Designing a minibinder against a tail terminator

The target is the tail terminator from Pseudonocardiaceae, or possibly one domain of it.

Target sequence: MTPAADALVVLSKALALHLAEAGLVRFPPASPGAGVPCYVEDFPVRDAPDALVLVRLEQGFPSTDLSGYDTPELRVLVRTAATAGWSAGYELAARIRRAVVGARQQTWAAGTDDEVVVLACDANDAGPVREGTDPAGRPVWAVSITINCLEATA

Starting binder sequence: SFDDYDEVNVRPTRLKGRDYVAIMFFLDNKLDLNFIFVPHKGELVVDIKKRGEGLIARFRFKL

Predicted structure:
């Protein structure tokens, strides 16, 4: 009985690390450097900036530990300050989408405990989608992707 | 039918010291069906995954 939460987080962390390696985000969010902090699974509760990226598993269950996940779908949320307008968030979301869509047989988070072999990564939508604004009026864009991947087991 | 797929790729891959072979079937430039061959504990396990459905079959062959 491997905790399902651990399996759910590995893929989201691997994607976040991949985006950080591409220079699109900071992950872990406290990492030094420029860029928007990236979180996994949950929005930060306190002390987070208005602008952030959240990587979240939306659908798909861990299959067995042999072949990774059952058709996982991930959502990458890009939030910006209420005053920044919609275009800044779209630009980052589009760059994130371009960095992952069409991937074939890549390794994300290579050499870490979160290492994942991505066999294919496909966009679910033609481009970033307006998710809406949060209660503070901050725009949110979404990039939804379907990943076929292998995750190593113990 | 497999005749309806646009592309079929066969990819050996390696993850954390274990070899895998994936056969991937693409429709409209998206992965739709995937066979993953996995040696495990004296068996060859074949997983079949379908886009939107997940793991739809598993076969085990003793080695």
């Amino acid at each position: 009985m491997t905790p399902a939460a651990d399996a759910l987080v590995v893929l989201s962390k691997a994607l976040a690390l991949h985006l950080a390696e591409a220079g699109l985000v900071r992950f872990p969010p406290a990492s030094p450097g420029a860029g928007v902090p990236c979180y996994v699974e949950d929005f930060p509760v306190r002390d987070a900036p208005d602008a952030l990226v959240l990587v979240r598993l939306e659908q798909g269950f861990p299959s067995t530990d042999l072949s990774g996940y059952d058709t996982p779908e991930l959502r990458v949320l890009v939030r910006t300050a209420a005053t920044a307008g919609w275009s800044a968030g779209y630009e980052l979301a589009a760059r994130i989408r371009r960095a992952v869509v069409g991937a074939r047989q890549q390794t994300w988070a290579a050499g870490t405990d979160d290492e994942v072999v991505v066999l294919a990564c496909d966009a679910n939508d033609a481009g970033p989608v307006r998710e809406g604004t949060d209660p503070a009026g901050r725009p949110v864009w979404a990039v939804s992707i379907t990943i076929n991947c292998l995750e190593a087991t113990a | 039918s497999f005749d309806d797929y646009d592309e079929v790729n066969v990819r050996p891959t390696r993850l954390k010291g274990r070899d895998y072979v994936a056969i991937m079937f693409f429709l409209d430039n998206k992965l739709d069906l995937n066979f993953i061959f996995v040696p495990h504990k004296g068996e060859l396990v074949v997983d079949i995954k379908k886009r939107g459905e997940g793991l739809i079959a598993r076969f085990r062959f003793k080695l």

Nothing here has been measured: the structures and all effects on binding are a model's predictions.

Round 1. The edit is Glu53 to Ile, in the binder's fifth strand, and it is expected to leave affinity about the same. The glutamate has no lasting contact with the target, and the isoleucine cannot be placed with confidence, so there is little structure to interpret. The starting sequence remains the working design.

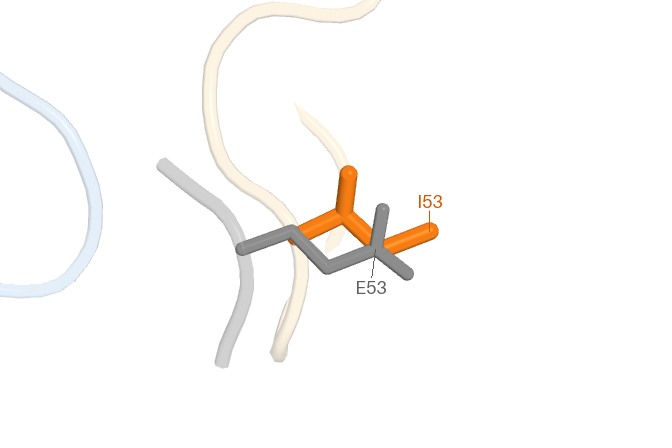
Glu53 to Ile, with the old side chain gray and the new one orange; target residues, blue in close-ups, are too distant to appear here. Dashes in these pictures mark polar contacts in a single prediction; some don't hold up in repeat predictions, and the text doesn't count them.

Round 2. Changing Arg11 to Tyr, in the binder's first strand, is expected to enhance affinity greatly. Arginine rests against target Gln105. Tyrosine keeps that contact, hydrogen bonds to the Gln105 backbone and reaches target Leu119. Binder Asn9 also gains a hydrogen bond to Gln105, while hydrogen bonds to target Asp122, Ala123 and Asn148 disappear. The likely advantage is that a single side chain now covers a nonpolar surface and satisfies a backbone group. Tyr11 enters the working design.

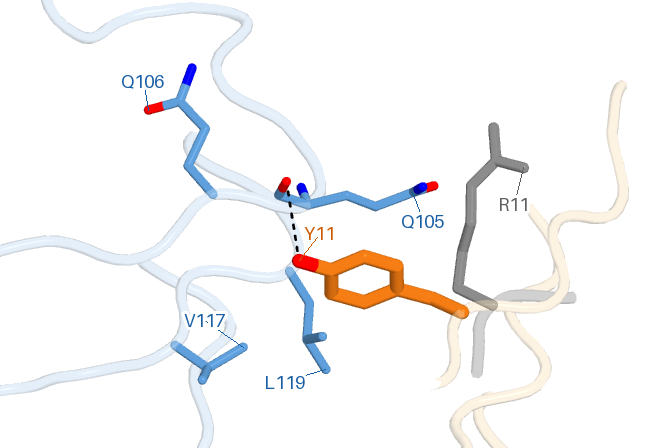
Arg11 to Tyr, with target Gln105, Gln106, Val117 and Leu119.

Round 3. In the binder's fourth strand, Lys49 to Tyr is expected to help. Lysine lies against target Tyr69 and hydrogen bonds to its backbone and to target Ser67. Tyrosine also lies against Tyr69, but its hydrogen bonds go to target Asp65 and Ser67. Elsewhere, binder Arg18 gains a hydrogen bond to target Thr153. A rigid aromatic ring plausibly makes a better neighbor for Tyr69 than a flexible, charged chain does. The edit is carried forward.

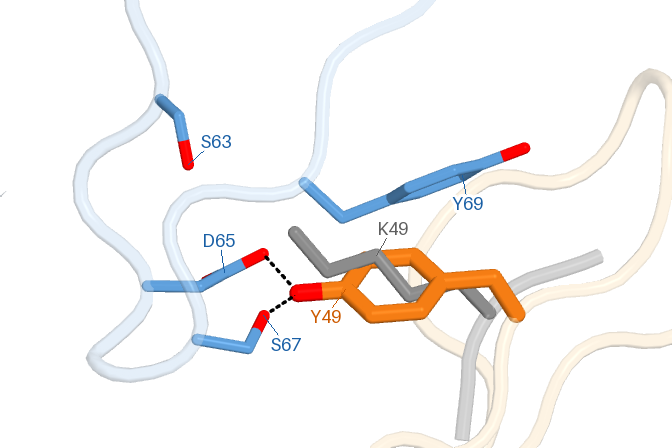
Lys49 to Tyr, with target Ser63, Asp65, Ser67 and Tyr69.

Round 4. Ile36 to His, in the binder's third strand, is expected to reduce affinity sharply. Isoleucine sits against target Ser67 and Leu150. Histidine hydrogen bonds to Ser67 and meets target Tyr69, but leaves Leu150. Binder Thr13 and Ala22 also lose touch with target Val117 and Leu119, respectively. The added polar bonding apparently cannot repay the loss of nonpolar contact, and the working design keeps Ile36.

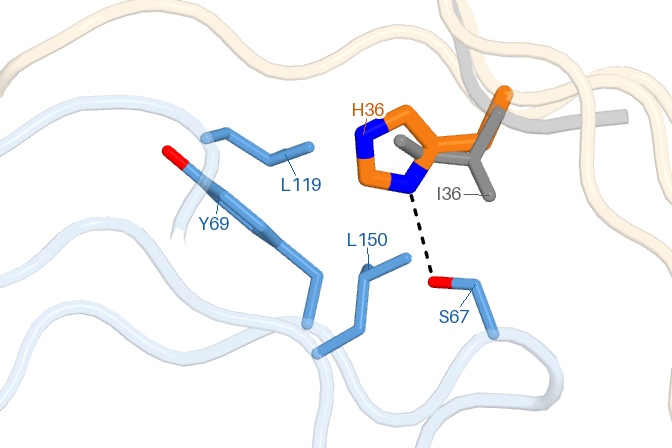
Ile36 to His, with target Ser67, Tyr69, Leu119 and Leu150.

Round 5. On the same strand, Asn34 to Val is expected to enhance affinity. Asparagine only grazes target Tyr69 and Leu119, whereas valine settles against Tyr69. A small nonpolar group probably suits this aromatic neighbor better than an amide, which is costly to remove from water. Valine's branched side chain also favors strand geometry, which may contribute. Val34 joins the working design.

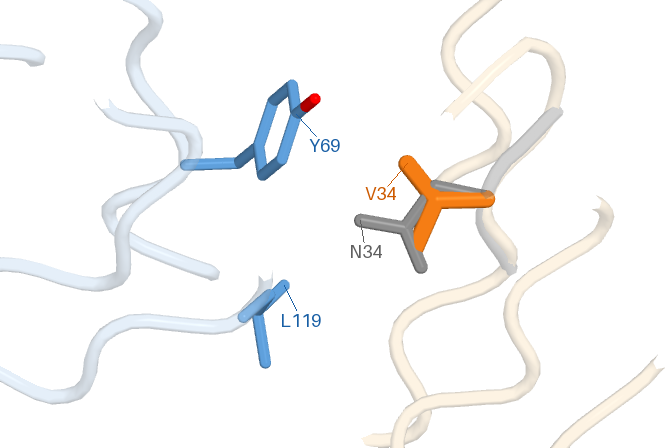
Asn34 to Val, with target Tyr69 and Leu119.

Round 6. The edit Lys16 to Arg, in a binder loop, is expected to make little difference. Both side chains hydrogen bond to the backbone of target Asp113 and touch that residue and target Ala152. Arginine lacks the lysine's contacts with target Glu115, including a hydrogen bond from the binder backbone. Either long, positive residue seems acceptable beside this acidic loop, and Lys16 stays.

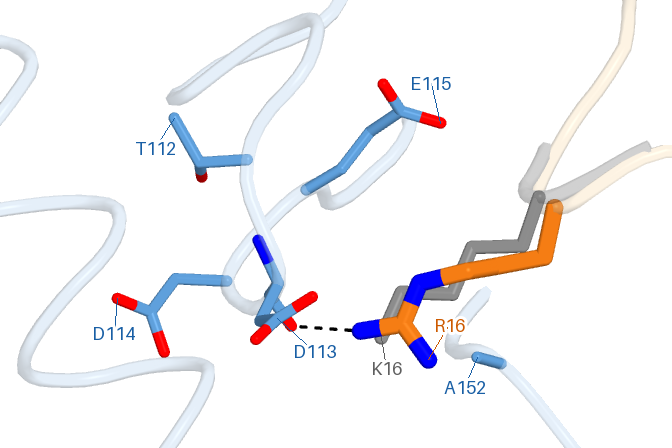
Lys16 to Arg, with target Thr112, Asp113, Asp114, Glu115 and Ala152.

Round 7. Changing Arg58 to Val, in the binder's fifth strand, is expected neither to help nor to hurt. Arginine just brushes target Asp65 and Leu66, and valine makes no consistent contact. Binder Val38 loses contact with target Ser67, while a close approach between the negative charges of binder Asp47 and target Asp65 is relieved. These effects may be small or may cancel. The edit is not kept.

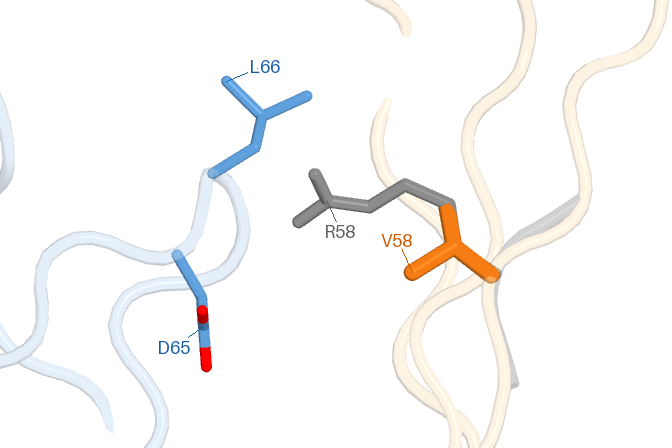
Arg58 to Val, with target Asp65 and Leu66.

Round 8. Back in the binder's third strand, Ile36 to Val is expected to leave affinity essentially unchanged. Isoleucine now contacts target Ser67, Tyr69 and Leu150. The shorter valine gives up Tyr69 but holds Ser67 and Leu150. Set beside the histidine of round 4, this suggests that nonpolar character matters more here than exact length. The working design retains Ile36.

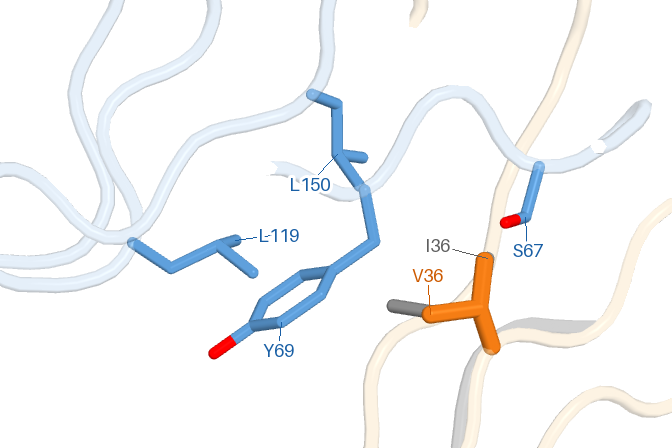
Ile36 to Val, with target Ser67, Tyr69, Leu119 and Leu150.

Round 9. Val45 to Pro, in the binder's fourth strand, is expected to hurt badly. Valine leans on target Leu66. Proline has no stable contact with the target, and binder His40 loses Leu66 too, while binder Leu15 parts from target Ala152. Proline lacks the backbone amide hydrogen used in strand pairing and restricts the chain's shape, so it may distort the sheet that presents these residues. Val45 stays.

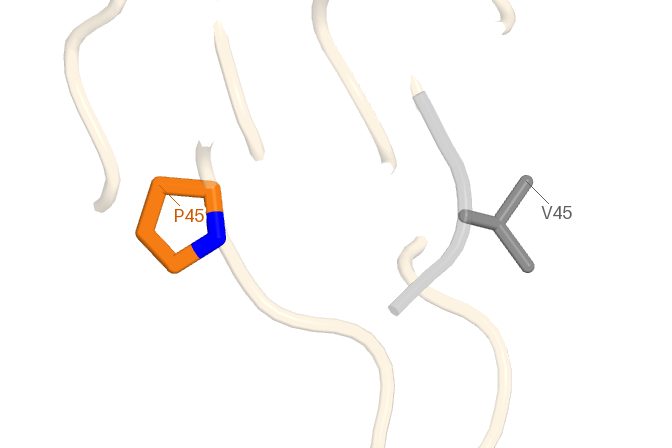
Val45 to Pro, with the old binder laid onto the new pose and no target residue near enough to draw.

Round 10. In the binder's first strand, Tyr11 to Thr is expected to reduce affinity greatly. Threonine still touches target Gln105 and hydrogen bonds to it, but the tyrosine's bond to the Gln105 backbone and its contact with target Leu119 are gone. So is the hydrogen bond from binder Asn9 to Gln105. These are the features gained in round 2, which supports the inference that tyrosine's reach matters and that merely touching Gln105 is not enough. Tyr11 is retained.

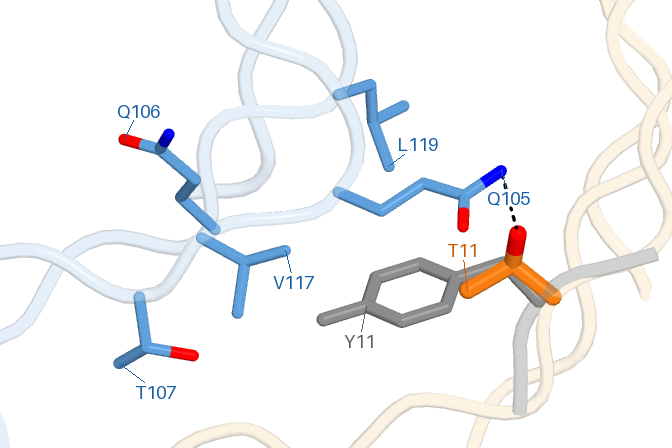
Tyr11 to Thr, with target Gln105, Gln106, Thr107, Val117 and Leu119.

Round 11. The edit Asn29 to Gly, in a binder loop, is expected to be neutral. Asparagine hydrogen bonds to target Arg104 through both its backbone and its side chain. Glycine preserves the backbone bond, so the side-chain bond appears dispensable, as polar contacts often are when water can replace them. The working design keeps Asn29.

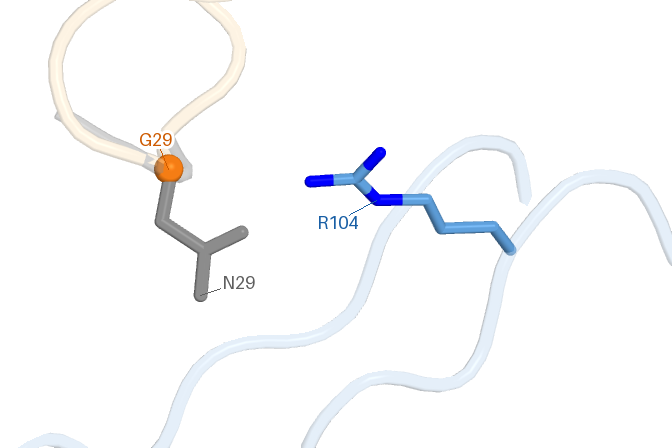
Asn29 to Gly, with target Arg104.

Round 12. Changing Arg14 to Lys, in the binder's first strand, is expected to have no clear effect on affinity. Arginine makes only glancing contact with target Val117, and lysine does the same with Val117 and target Glu115. Binder Lys16 no longer rests against Glu115. A swap that preserves charge at such a marginal contact presumably has little to alter, and it is not adopted.

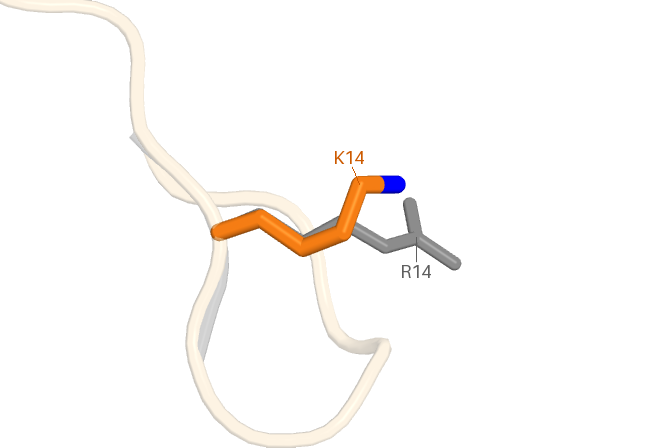
Arg14 to Lys, with no target residue near enough to draw.

Round 13. Tyr20 to Phe, in the binder's second strand, is expected to leave affinity much as it is. Either ring lies against target Ser67 and Leu150, so the hydroxyl seems unnecessary. Some other contacts lapse, including that of binder Ile36 with Leu150 and the hydrogen bond from binder Asp47 to Ser67. The contacts do not explain why these losses are tolerated. Tyr20 stays.

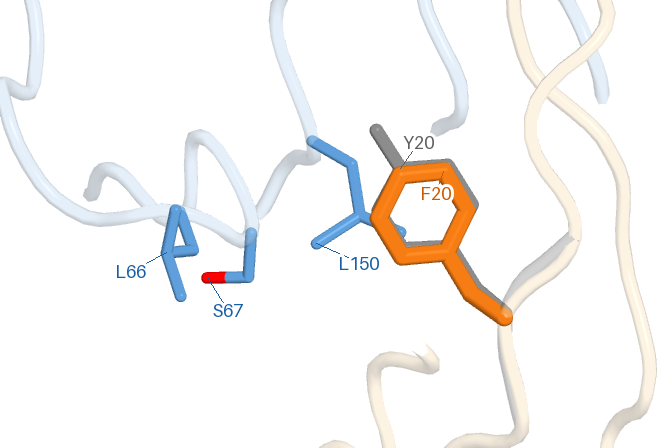
Tyr20 to Phe, with target Leu66, Ser67 and Leu150.

Round 14. In the binder's fourth strand, Tyr49 to Phe is expected to make no real difference. Removing the hydroxyl removes the hydrogen bonds to target Asp65 and Ser67, but the ring still meets target Tyr69. This helps to interpret round 3: the predicted gain over lysine probably comes from the aromatic ring more than from those bonds. The working design continues with Tyr49.

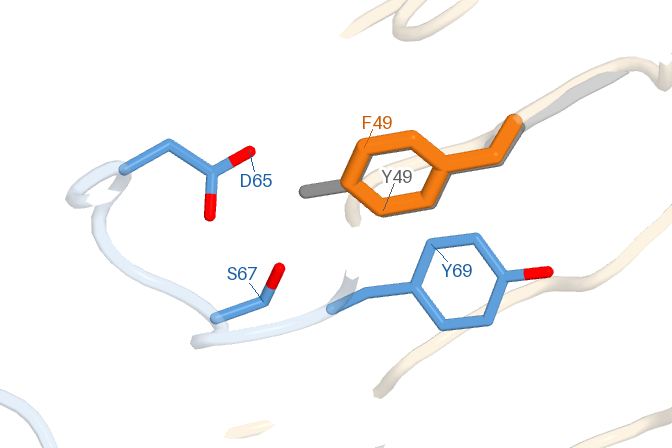
Tyr49 to Phe, with target Asp65, Ser67 and Tyr69.

Round 15. The edit Leu31 to Tyr, in the binder's third strand, is expected to hurt severely. Leucine fits against target Ala120 and Asn148. Tyrosine touches both and adds target Asp122, but the binder shifts on the target. Although new contacts form, binder Asn9 and Tyr11 lose their hydrogen bonds to target Gln105, and binder Leu15 leaves target Ala152. The ring is probably too bulky to fit without disturbing distant parts of the interface. Leu31 is kept.

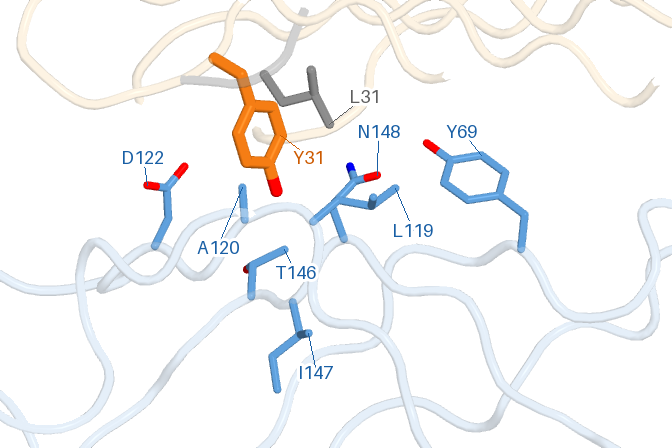
Leu31 to Tyr, with target residues including Tyr69, Leu119, Ala120, Asp122 and Asn148.

Round 16. At the same position, Leu31 to Asn is expected to reduce affinity by a wide margin. Asparagine keeps contact with target Asn148, hydrogen bonds to target Tyr69 and, through its own backbone, to target Asp122. However, it no longer covers target Ala120, and binder Leu15 and Lys16 lose contacts with target Ala152, Asp113 and Glu115. Asparagine is no larger than leucine, so bulk cannot explain both edits here; the site seems to need moderate size and nonpolar character together. The working design is unchanged.

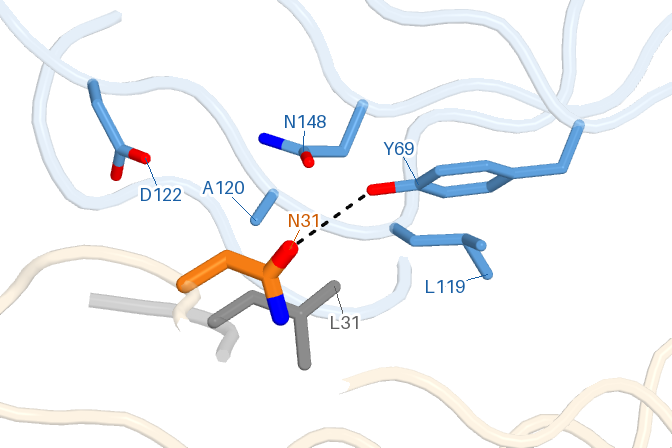
Leu31 to Asn, with target Tyr69, Leu119, Ala120, Asp122 and Asn148.

Round 17. Changing Lys30 to His, in the binder's third strand, is expected to leave affinity about level. Lysine only skims target Asp122 and Ala123, while histidine forms a hydrogen bond to Asp122. That bond may do little more than replace one made with water. Lys30 stays.

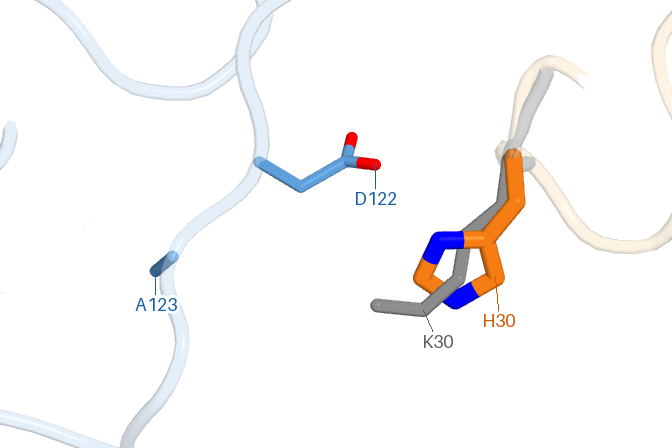
Lys30 to His, with target Asp122 and Ala123.

The best design overall is the working design reached in round 5, which carries Arg11 to Tyr, Asn34 to Val and Lys49 to Tyr. Together these edits are expected to enhance affinity greatly over the start, and the interface is predicted with confidence.

Final binder sequence: SFDDYDEVNVYPTRLKGRDYVAIMFFLDNKLDLVFIFVPHKGELVVDIYKRGEGLIARFRFKL

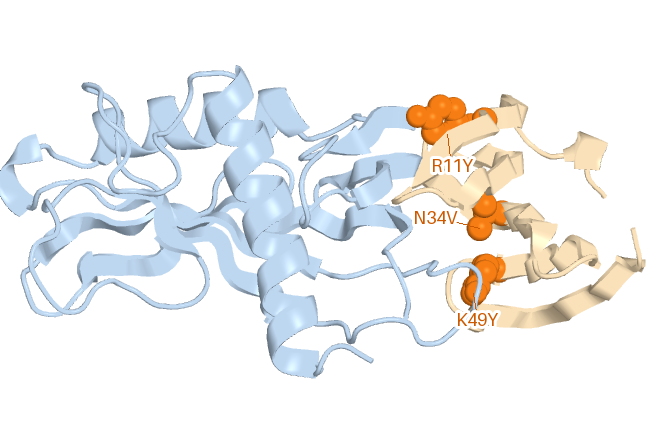
The final complex, with the target pale blue, the binder pale orange and the side chains that differ from the start as orange spheres.

Against this target, the predictions favor a binder sheet that presents well-fitted nonpolar and aromatic side chains. At binder position 11 they favor tyrosine, which spans target Leu119 and the Gln105 backbone as neither arginine nor threonine does. Beside target Tyr69, they favor valine at binder position 34 and an aromatic ring, tyrosine or phenylalanine, at 49. They also favor keeping binder Leu31 against target Ala120 and Asn148, isoleucine or valine at position 36 against target Ser67 and Leu150, and binder Val45 against target Leu66.

Binder position 20 accepts tyrosine or phenylalanine, and position 16 accepts lysine or arginine. The edits tried at positions 14, 29, 30, 53 and 58 are predicted to matter little. The things to avoid are proline in the strand at 45, a bulky ring or a polar amide at 31, histidine at 36 and a short side chain at 11. In these predictions, a new hydrogen bond does not make up for giving away a well-placed nonpolar contact.